# Substitutions in an antibody Fv designed against a DUF3969 protein

The target is a DUF3969 domain-containing protein from Bacillaceae, and the sequence used here may represent one domain of it. The binding site is mostly helical and mixes charged residues, many of them acidic, with hydrophobic side chains.

Target sequence: MDQLLLNATSKEELEKILLLNVVGLIEGINENSITIEEAEKVLFSPYIMKLVDSMGISKEVLEVIHLGTELEDVESLIPEKLPESLIEIKEKSINLLEKRKEHKFQDKVIKKY

The binder is an antibody Fv made of heavy-chain (HC) and light-chain (LC) variable domains. Residues are numbered sequentially along each chain, and binder positions are labelled HC or LC.

Starting design: VH: QVQLQESGPGLVKPSETLSLTCTVSGFSISGELWHWVRQAPGKGLEWLGVISGSGKTKYNTPFTSRLTISVDTSKNQFSLKLSSVTAADTAVYYCAREDLRAFDHWGQGTLVTVSS VL: EIVLTQSPDFQSVTPKEKVTITCRASQSVYLSLHWYQQKPDQSPKLLIKHADELQSGIPSRFSGSGSGTDFTLTINSLEAEDAATYYCQQGVFPVTTFGQGTKLEIK

A model of the two together, with the target as the first chain:
């Protein structure tokens, strides 16, 4: 089976790719189209946190991914606040994307591996 | 405005159970996270545990065998019981409300002394 | 367990000077680091949440910075009323811990 890569050529491109994935995962959870467990396999895990931190992404982008890693505990401990948590993560992620409007992708992001 | 008030006996004998109640006014206890924090005389703040309005709990690891936190939504109260107390459990006990991981409202604190 | 270590434990300071208190976490707490002021015989008071978000009603001479493992609380131009003990708190959900505290006294 062939593999696809999401290719970032700069820190800013990486941050935008991560933020777009956060928004997509949050909407998927909100619509019951993906579980929190599945979102953890995609992005919201300690493995991803360590990986992207080592690449020097901004503290604000790291924080929205970190909030995503807390969703399982929010659902377990206080499920009534899960919708509020999803809204918070989405709004923060959209604001961070707005701040990065000037950093355009230079080429096609998806590459064959 | 949200107000929290601790109440309970100020003196507890060694080996007995320390029991406190936090009464919340100005806000519903449901749908929020409520904490107990203590402070031994001359020492720092020590987190004990959290309860949700639906009664789900998490406890600080050293206290898992002795600590019970409970909620009574009809009285808008949550409570703490700490069993098998010793002099090391002498402290001011605070209740607090969490807002986005920080504690934005605190009770005034109540001193509990463990002594024969 | 995440351990928070504050520095210094105690500092005697002159009014109008700049004061810096540090908090170091044993592992990353991202931005989930909060600062409290506690005056003698009073409850703690939230000053700053999420590393740098100053709370309503807190004087602008207070500020916070940092991320990950290293955080700083700064008081620009100390006032006499700022004599208190200061605590950092990490709030990586659902559990939390406090630093050991930093006591500030006025000379």
């Amino acid at each position: 089976m062939d593999q696809l890569l999401l290719n970032a050529t700069s820190k800013e491109e990486l941050e935008k790719i991560l933020l777009l994935n956060v928004v997509g995962l949050i909407e998927g959870i909100n619509e019951n189209s993906i579980t929190i467990e599945e979102a953890e396999k995609v992005l919201f895990s300690p493995y991803i946190m360590k990986l992207v931190d080592s690449m020097g992404i901004s503290k604000e982008v790291l924080e929205v991914i970190h909030l995503g890693t807390e969703l399982e505990d929010v659902e377990s401990l206080i499920p009534e606040k899960l919708p509020e948590s999803l809204i918070e993560i989405k709004e923060k992620s959209i604001n961070l994307l707005e701040k990065r409007k000037e950093h355009k992708f230079q080429d096609k992001v998806i590459k064959k591996y | 405005q949200v107000q929290l008030q601790e109440s309970g006996p100020g003196l507890v004998k060694p080996s007995e159970t320390l029991s406190l109640t936090c009464t919340v006014s100005g806000f519903s206890i449901s749908g929020e996270l409520w904490h107990w924090v203590r402070q031994a005389p001359g020492k720092g703040l020590e987190w004990l545990g959290v309860i949700s309005g639906s009664g789900k709990t998490k406890y600080n690891t050293p206290f898992t065998s002795r600590l019970t936190i409970s909620v009574d939504t009809s009285k808008n109260q949550f409570s703490l019981k700490l069993s098998s107390v010793t002099a090391a459990d002498t402290a001011v006990y605070y209740c607090a409300r969490e807002d986005l991981r920080a504690f934005d409202h605190w009770g005034q604190g109540t001193l509990v002394t463990v002594s024969s | 367990e995440i351990v928070l270590t504050q520095s210094p434990d105690f500092q005697s300071v002159t009014p109008k000077e700049k004061v810096t208190i540090t908090c170091r976490a044993s592992q990353s707490v991202y931005l989930s680091l909060h600062w409290y002021q506690q005056k003698p015989d009073q409850s703690p008071k939230l000053l700053i949440k999420h590393a740098d978000e100053l709370q309503s009603g807190i004087p602008s001479r207070f500020s916070g910075s940092g991320s990950g493992t290293d955080f700083t609380l700064t008081i620009n131009s100390l006032e006499a009323e700022d004599a208190a003990t200061y605590y950092c708190q990490q709030g990586v959900f659902p559990v939390t811990t406090f630093g050991q505290g930093t006591k500030l006294e006025i000379k």

All structures and binding effects described here, however plausible, are computed predictions and have not been measured. Each step makes a substitution in the best design so far, called the reference, and is compared with it.

## Step 1: HC Lys56Met

For the HC Lys56Met variant, the predicted binding affinity declines sharply. In the reference, this CDR-H2 lysine donates a hydrogen bond to the backbone of target Ser76 and lies against target Leu77. Methionine offers a similarly long, flexible side chain but has no amino group to make that bond, which may account for the loss. The variant yields no reliable pose in which to check this. The starting design remains the reference.

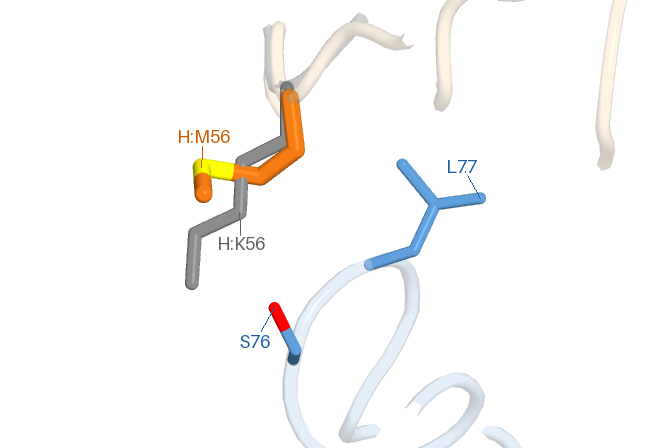
HC Lys56Met beside target Ser76 and Leu77, with the old side chain in gray, the new one in orange and target residues in blue. In every panel, a dashed line is a polar contact in that particular model; the description keeps to bonds found in a majority of the models.

## Step 2: LC Leu31Thr

Compared with the reference, LC Leu31Thr is predicted to bind more weakly. The CDR-L1 leucine rests against target Glu63 and hydrogen-bonds to it through its own backbone. Threonine still touches Glu63, but a side-chain hydrogen bond takes the place of the backbone one. The new bond probably does not compensate for the original arrangement and the larger nonpolar surface of leucine. Leucine is retained.

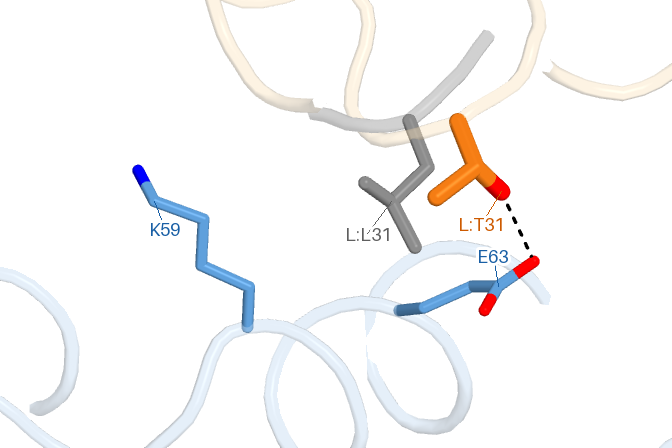
LC Leu31Thr with target Lys59 and Glu63.

## Step 3: HC Arg101Lys

The predicted change in binding for HC Arg101Lys is a large decrease. The CDR-H3 arginine forms a salt bridge with target Glu70, whereas the lysine variant cannot be placed on the target with confidence. Both residues are positive, so charge alone appears insufficient. Arginine reaches farther, and its flat guanidinium group can donate paired hydrogen bonds to a carboxylate, a geometry that Glu70 may require. Arginine stays.

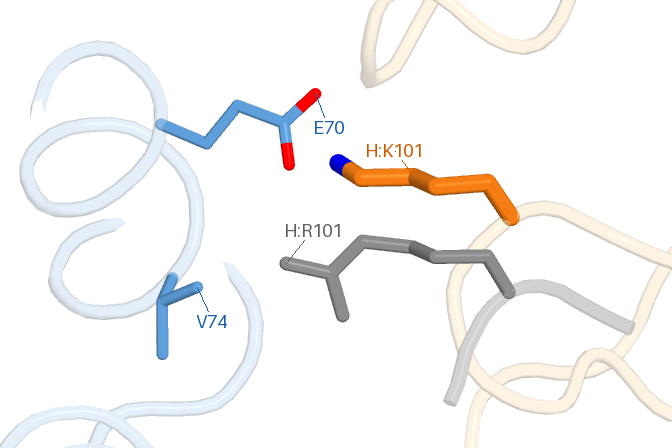
HC Arg101Lys with target Glu70 and Val74.

## Step 4: LC Gly91His

For the LC Gly91His variant, the predicted binding affinity improves greatly. This CDR-L3 position makes only glancing contact with target Glu70, both as glycine and as histidine, so direct contacts do not explain the gain. Replacing a flexible glycine could steady the loop that carries the contact residues LC Phe93 and LC Pro94, although this is conjecture. The variant becomes the reference, and LC His91 is carried forward.

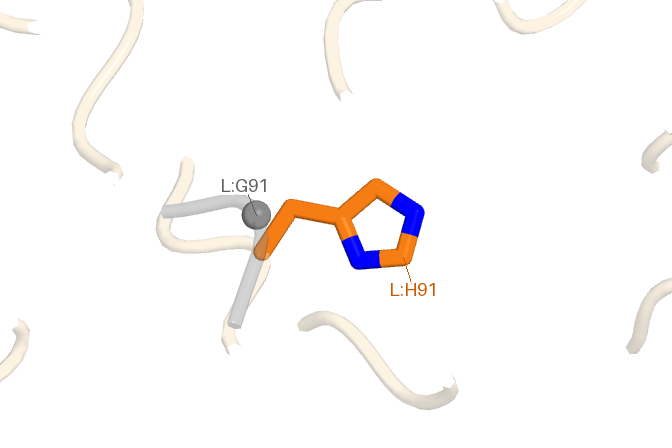
LC Gly91His, with no target residue near enough to be drawn.

## Step 5: LC Tyr30Trp

Against the new reference, LC Tyr30Trp is about equivalent in predicted binding. The CDR-L1 tyrosine sits against target Met49, Leu62 and His66. Tryptophan keeps Met49 and His66 but exchanges Leu62 for target Asp53, and elsewhere a contact between HC Lys58 and target Leu77 disappears. This surface seems to accept either aromatic ring, with no net benefit from the larger one. The reference keeps its tyrosine.

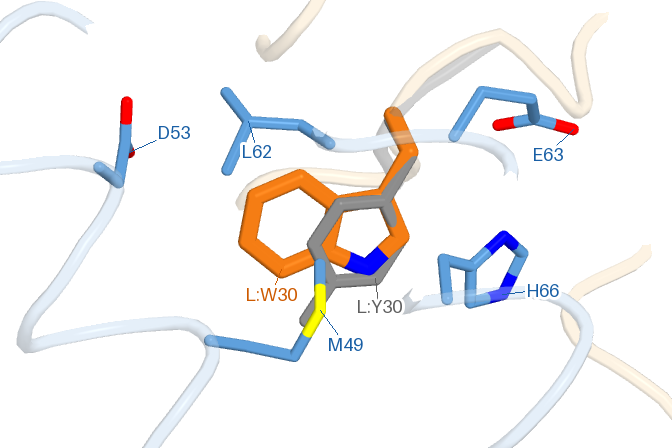
LC Tyr30Trp with target Met49, Asp53, Leu62, Glu63 and His66.

## Step 6: LC Pro94Trp

The computed effect of LC Pro94Trp is a large decrease in binding. The CDR-L3 proline nestles against target Asp73, and with tryptophan there is no dependable model of the complex. Proline is compact and restricts the backbone, so a bulky indole may crowd the target helix, alter the loop's shape, or both. The substitution is dropped.

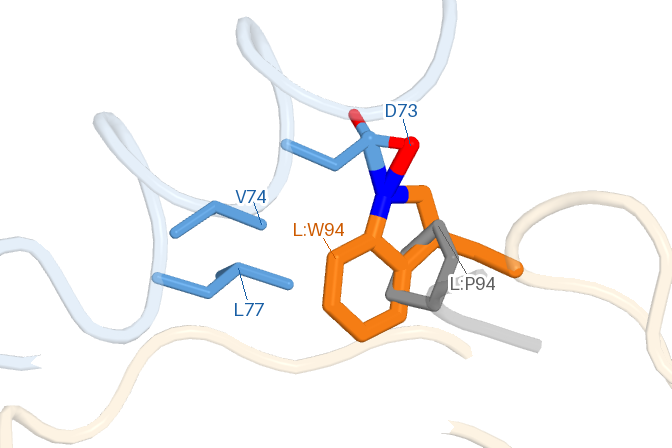
LC Pro94Trp with target Asp73, Val74 and Leu77.

## Step 7: LC Pro94Glu

For the LC Pro94Glu variant, the modelled affinity falls steeply. The bound pose is again uncertain, leaving it unclear what replaces the proline's contact with target Asp73. Glutamate would bring a negative charge close to that aspartate, where repulsion is likely. Because neutral tryptophan also fares poorly, loss of the proline's shape and backbone constraint is a plausible shared cause. Proline is retained.

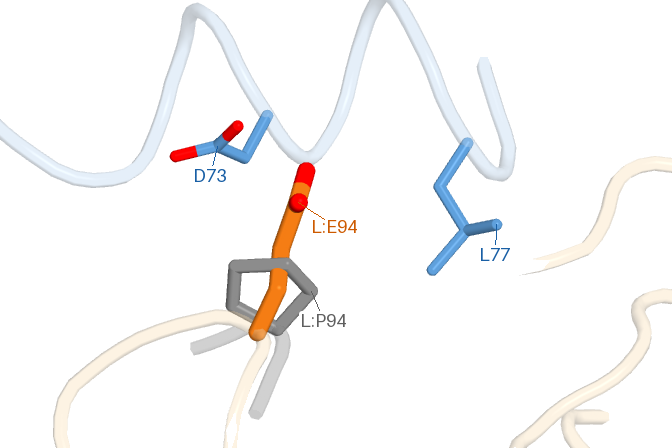
LC Pro94Glu superimposed on the reference pose, with target Asp73 and Leu77.

## Step 8: HC Glu32Pro

Relative to the reference, HC Glu32Pro is expected to bind far more weakly. The CDR-H1 glutamate forms a salt bridge with target Lys81, a positive residue in a largely acidic site. Proline makes no consistent contact with the target. Removal of the charge pair is the simplest explanation, although proline could also distort the loop. The reference is unchanged.

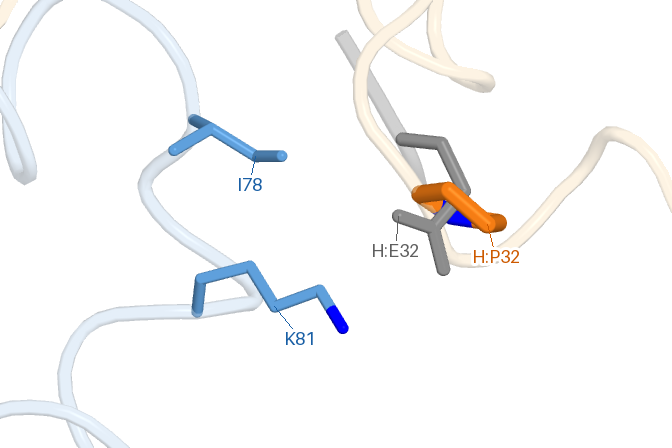
HC Glu32Pro with target Ile78 and Lys81.

## Step 9: LC Phe93Asn

The predicted change for LC Phe93Asn is a large loss of binding. This CDR-L3 phenylalanine lies across target Glu70, Asp73, Val74 and Leu77, while its backbone hydrogen-bonds to Glu70. The asparagine variant has no well-defined position on the target. A small polar amide probably cannot cover the hydrophobic surface of Val74 and Leu77 as the phenyl ring does. Phenylalanine stays.

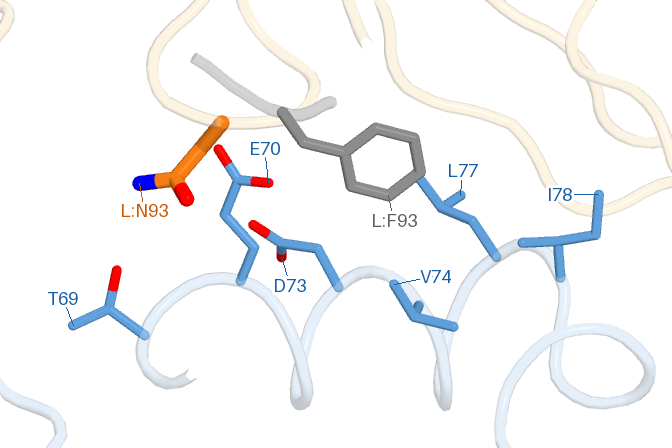
LC Phe93Asn with target Thr69, Glu70, Asp73, Val74, Leu77 and Ile78.

## Step 10: HC Ser54Val

For the HC Ser54Val variant, the predicted affinity holds roughly steady. The CDR-H2 serine only grazes target Glu80, and valine brushes both Glu80 and target Leu77. Nearby, HC Lys56 loses its hydrogen bond to the backbone of target Ser76, and HC Lys58 loses contact with Leu77.

The added nonpolar surface may offset these losses, or the lost contacts may contribute little. This cautions against attributing the HC Lys56Met result to the Ser76 bond alone. Valine is not carried forward.

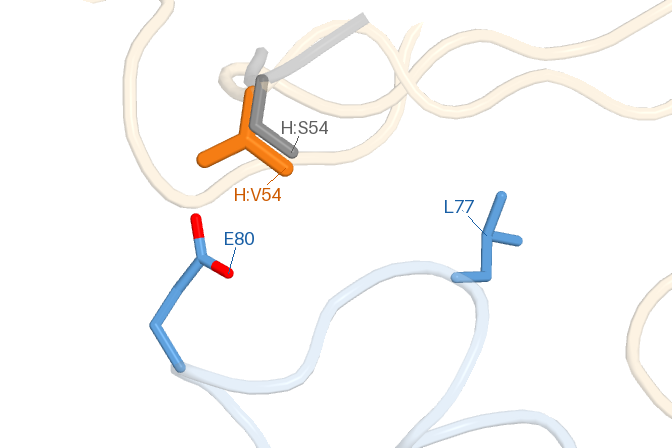
HC Ser54Val with target Leu77 and Glu80.

## Step 11: HC Leu33Trp

Compared with the reference, HC Leu33Trp is far weaker in computed binding. The CDR-H1 leucine meets target Leu77 and Ile78 in a cluster of aliphatic side chains. No trustworthy pose emerges for tryptophan. Although it is also hydrophobic, its large, rigid ring system may not fit the space that leucine occupies. Leucine is retained.

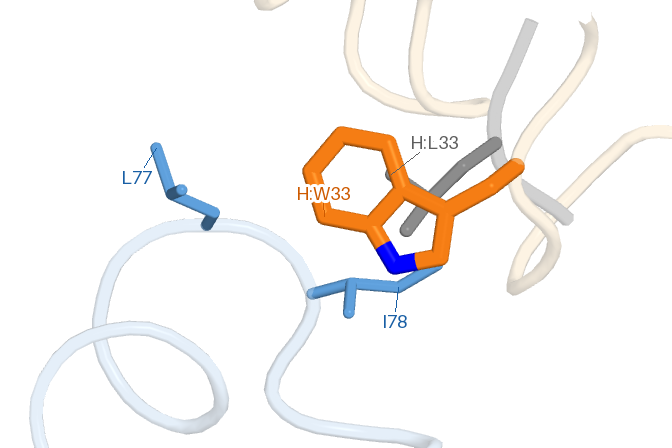
HC Leu33Trp with target Leu77 and Ile78.

## Step 12: LC Phe93Tyr

The modelled effect of LC Phe93Tyr is a large decrease in binding. Tyrosine preserves the backbone hydrogen bond to target Glu70 and the packing against target Glu70, Asp73 and Val74, but it loses the contact with target Leu77. The added hydroxyl may be costly to bury beside that leucine, or it may shift the ring. Together with the asparagine result, this suggests that the position needs a sizeable side chain with a nonpolar tip. The reference keeps phenylalanine.

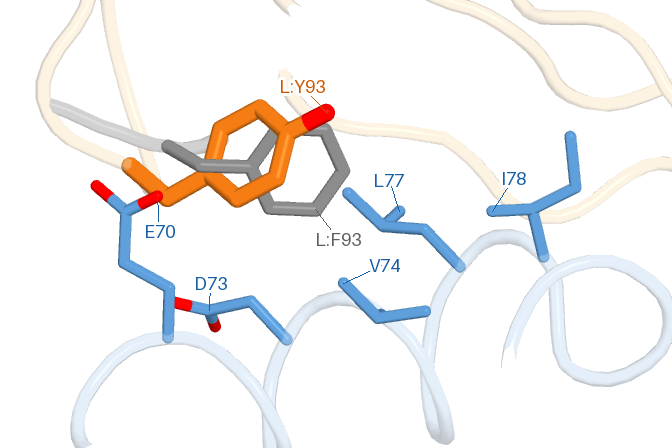
LC Phe93Tyr with target Glu70, Asp73, Val74, Leu77 and Ile78.

## Step 13: LC Leu31Lys

For the LC Leu31Lys variant, the predicted affinity drops sharply. Like leucine, lysine lies against target Glu63, but the backbone hydrogen bond is lost and no salt bridge forms despite the opposite charges. Nearby target Lys59 may also repel the new positive charge. Both threonine and lysine give up the backbone bond, suggesting that leucine helps seat this part of CDR-L1 against the helix. The substitution is not kept.

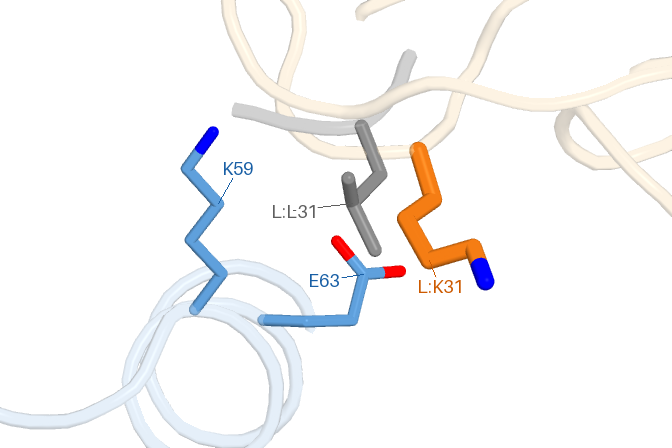
LC Leu31Lys with target Lys59 and Glu63.

## Step 14: LC Pro94Leu

Against the reference, LC Pro94Leu is predicted to bind much more weakly. Whereas proline sits against target Asp73, the leucine variant gives no convincing bound arrangement. Leucine is uncharged and smaller than tryptophan, so neither repulsion nor extreme bulk explains all three replacements. The compact proline ring and its hold on the loop beside LC Phe93 are the likelier requirement. Proline stays.

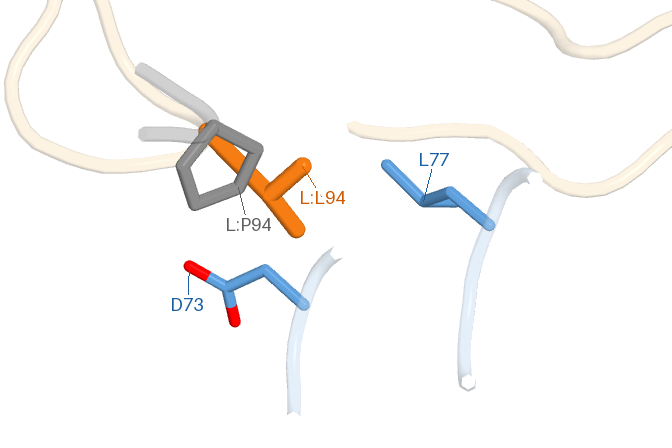
LC Pro94Leu with target Asp73 and Leu77.

## Step 15: HC Leu100Lys

The predicted change in binding for HC Leu100Lys is an increase. The CDR-H3 leucine has no persistent contact with the target, while lysine just reaches target Glu84. No salt bridge is modelled, but a positive charge near this glutamate may add electrostatic attraction to the acidic surface. With so light a contact, that explanation is tentative. The variant becomes the reference.

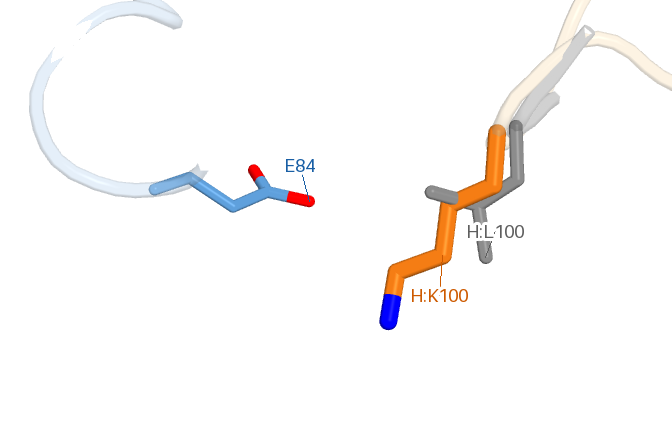
HC Leu100Lys with target Glu84.

## Final design: LC Gly91His + HC Leu100Lys

The best design overall is LC Gly91His + HC Leu100Lys. It is predicted to bind far better than the starting design, and its interface is modelled with confidence. The starting design's main contacts are preserved, and LC Leu31 now also rests against target Lys59.

Final sequence: VH: QVQLQESGPGLVKPSETLSLTCTVSGFSISGELWHWVRQAPGKGLEWLGVISGSGKTKYNTPFTSRLTISVDTSKNQFSLKLSSVTAADTAVYYCAREDKRAFDHWGQGTLVTVSS VL: EIVLTQSPDFQSVTPKEKVTITCRASQSVYLSLHWYQQKPDQSPKLLIKHADELQSGIPSRFSGSGSGTDFTLTINSLEAEDAATYYCQQHVFPVTTFGQGTKLEIK

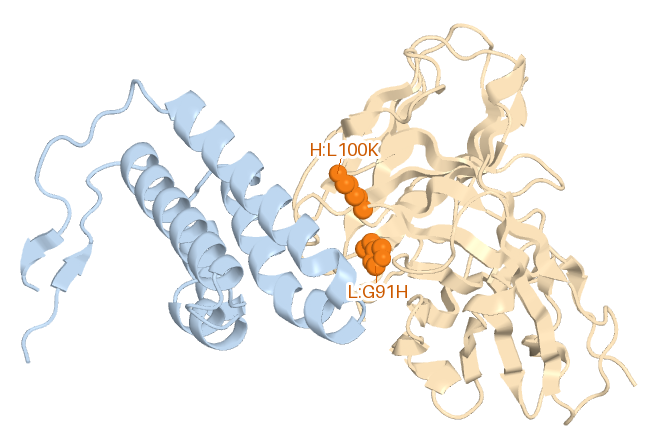
The whole final complex, with the target in pale blue, the binder in pale orange and the side chains of LC His91 and HC Lys100 as orange spheres.

## What this target wants from a binder

The predictions favor closely fitting nonpolar side chains over target Val74, Leu77 and Ile78, supplied by LC Phe93 and HC Leu33. Around this patch, they favor salt bridges from HC Arg101 to target Glu70 and from HC Glu32 to target Lys81, along with LC Pro94 against target Asp73 and HC Lys56 beside target Ser76 and Leu77. Leucine is the best of the residues tried at LC 31, next to target Glu63, while LC 30 accepts tyrosine or tryptophan and HC 54 accepts serine or valine. HC Ser52, which bonds to the backbone of target Leu77, and LC Ser67, which touches target Lys59, remain untested.

Both predicted gains arise where there is little direct contact, with histidine at LC 91 and lysine at HC 100. At the established contacts, the predictions argue against a bulky ring at HC 33, polar groups at LC 93 or LC 31, replacement of LC Pro94, and removal of the charged side chains at HC 32 or HC 56. Even the conservative substitutions HC Arg101Lys and LC Phe93Tyr carry large predicted costs, so these positions appear to need a particular shape as well as the appropriate chemistry.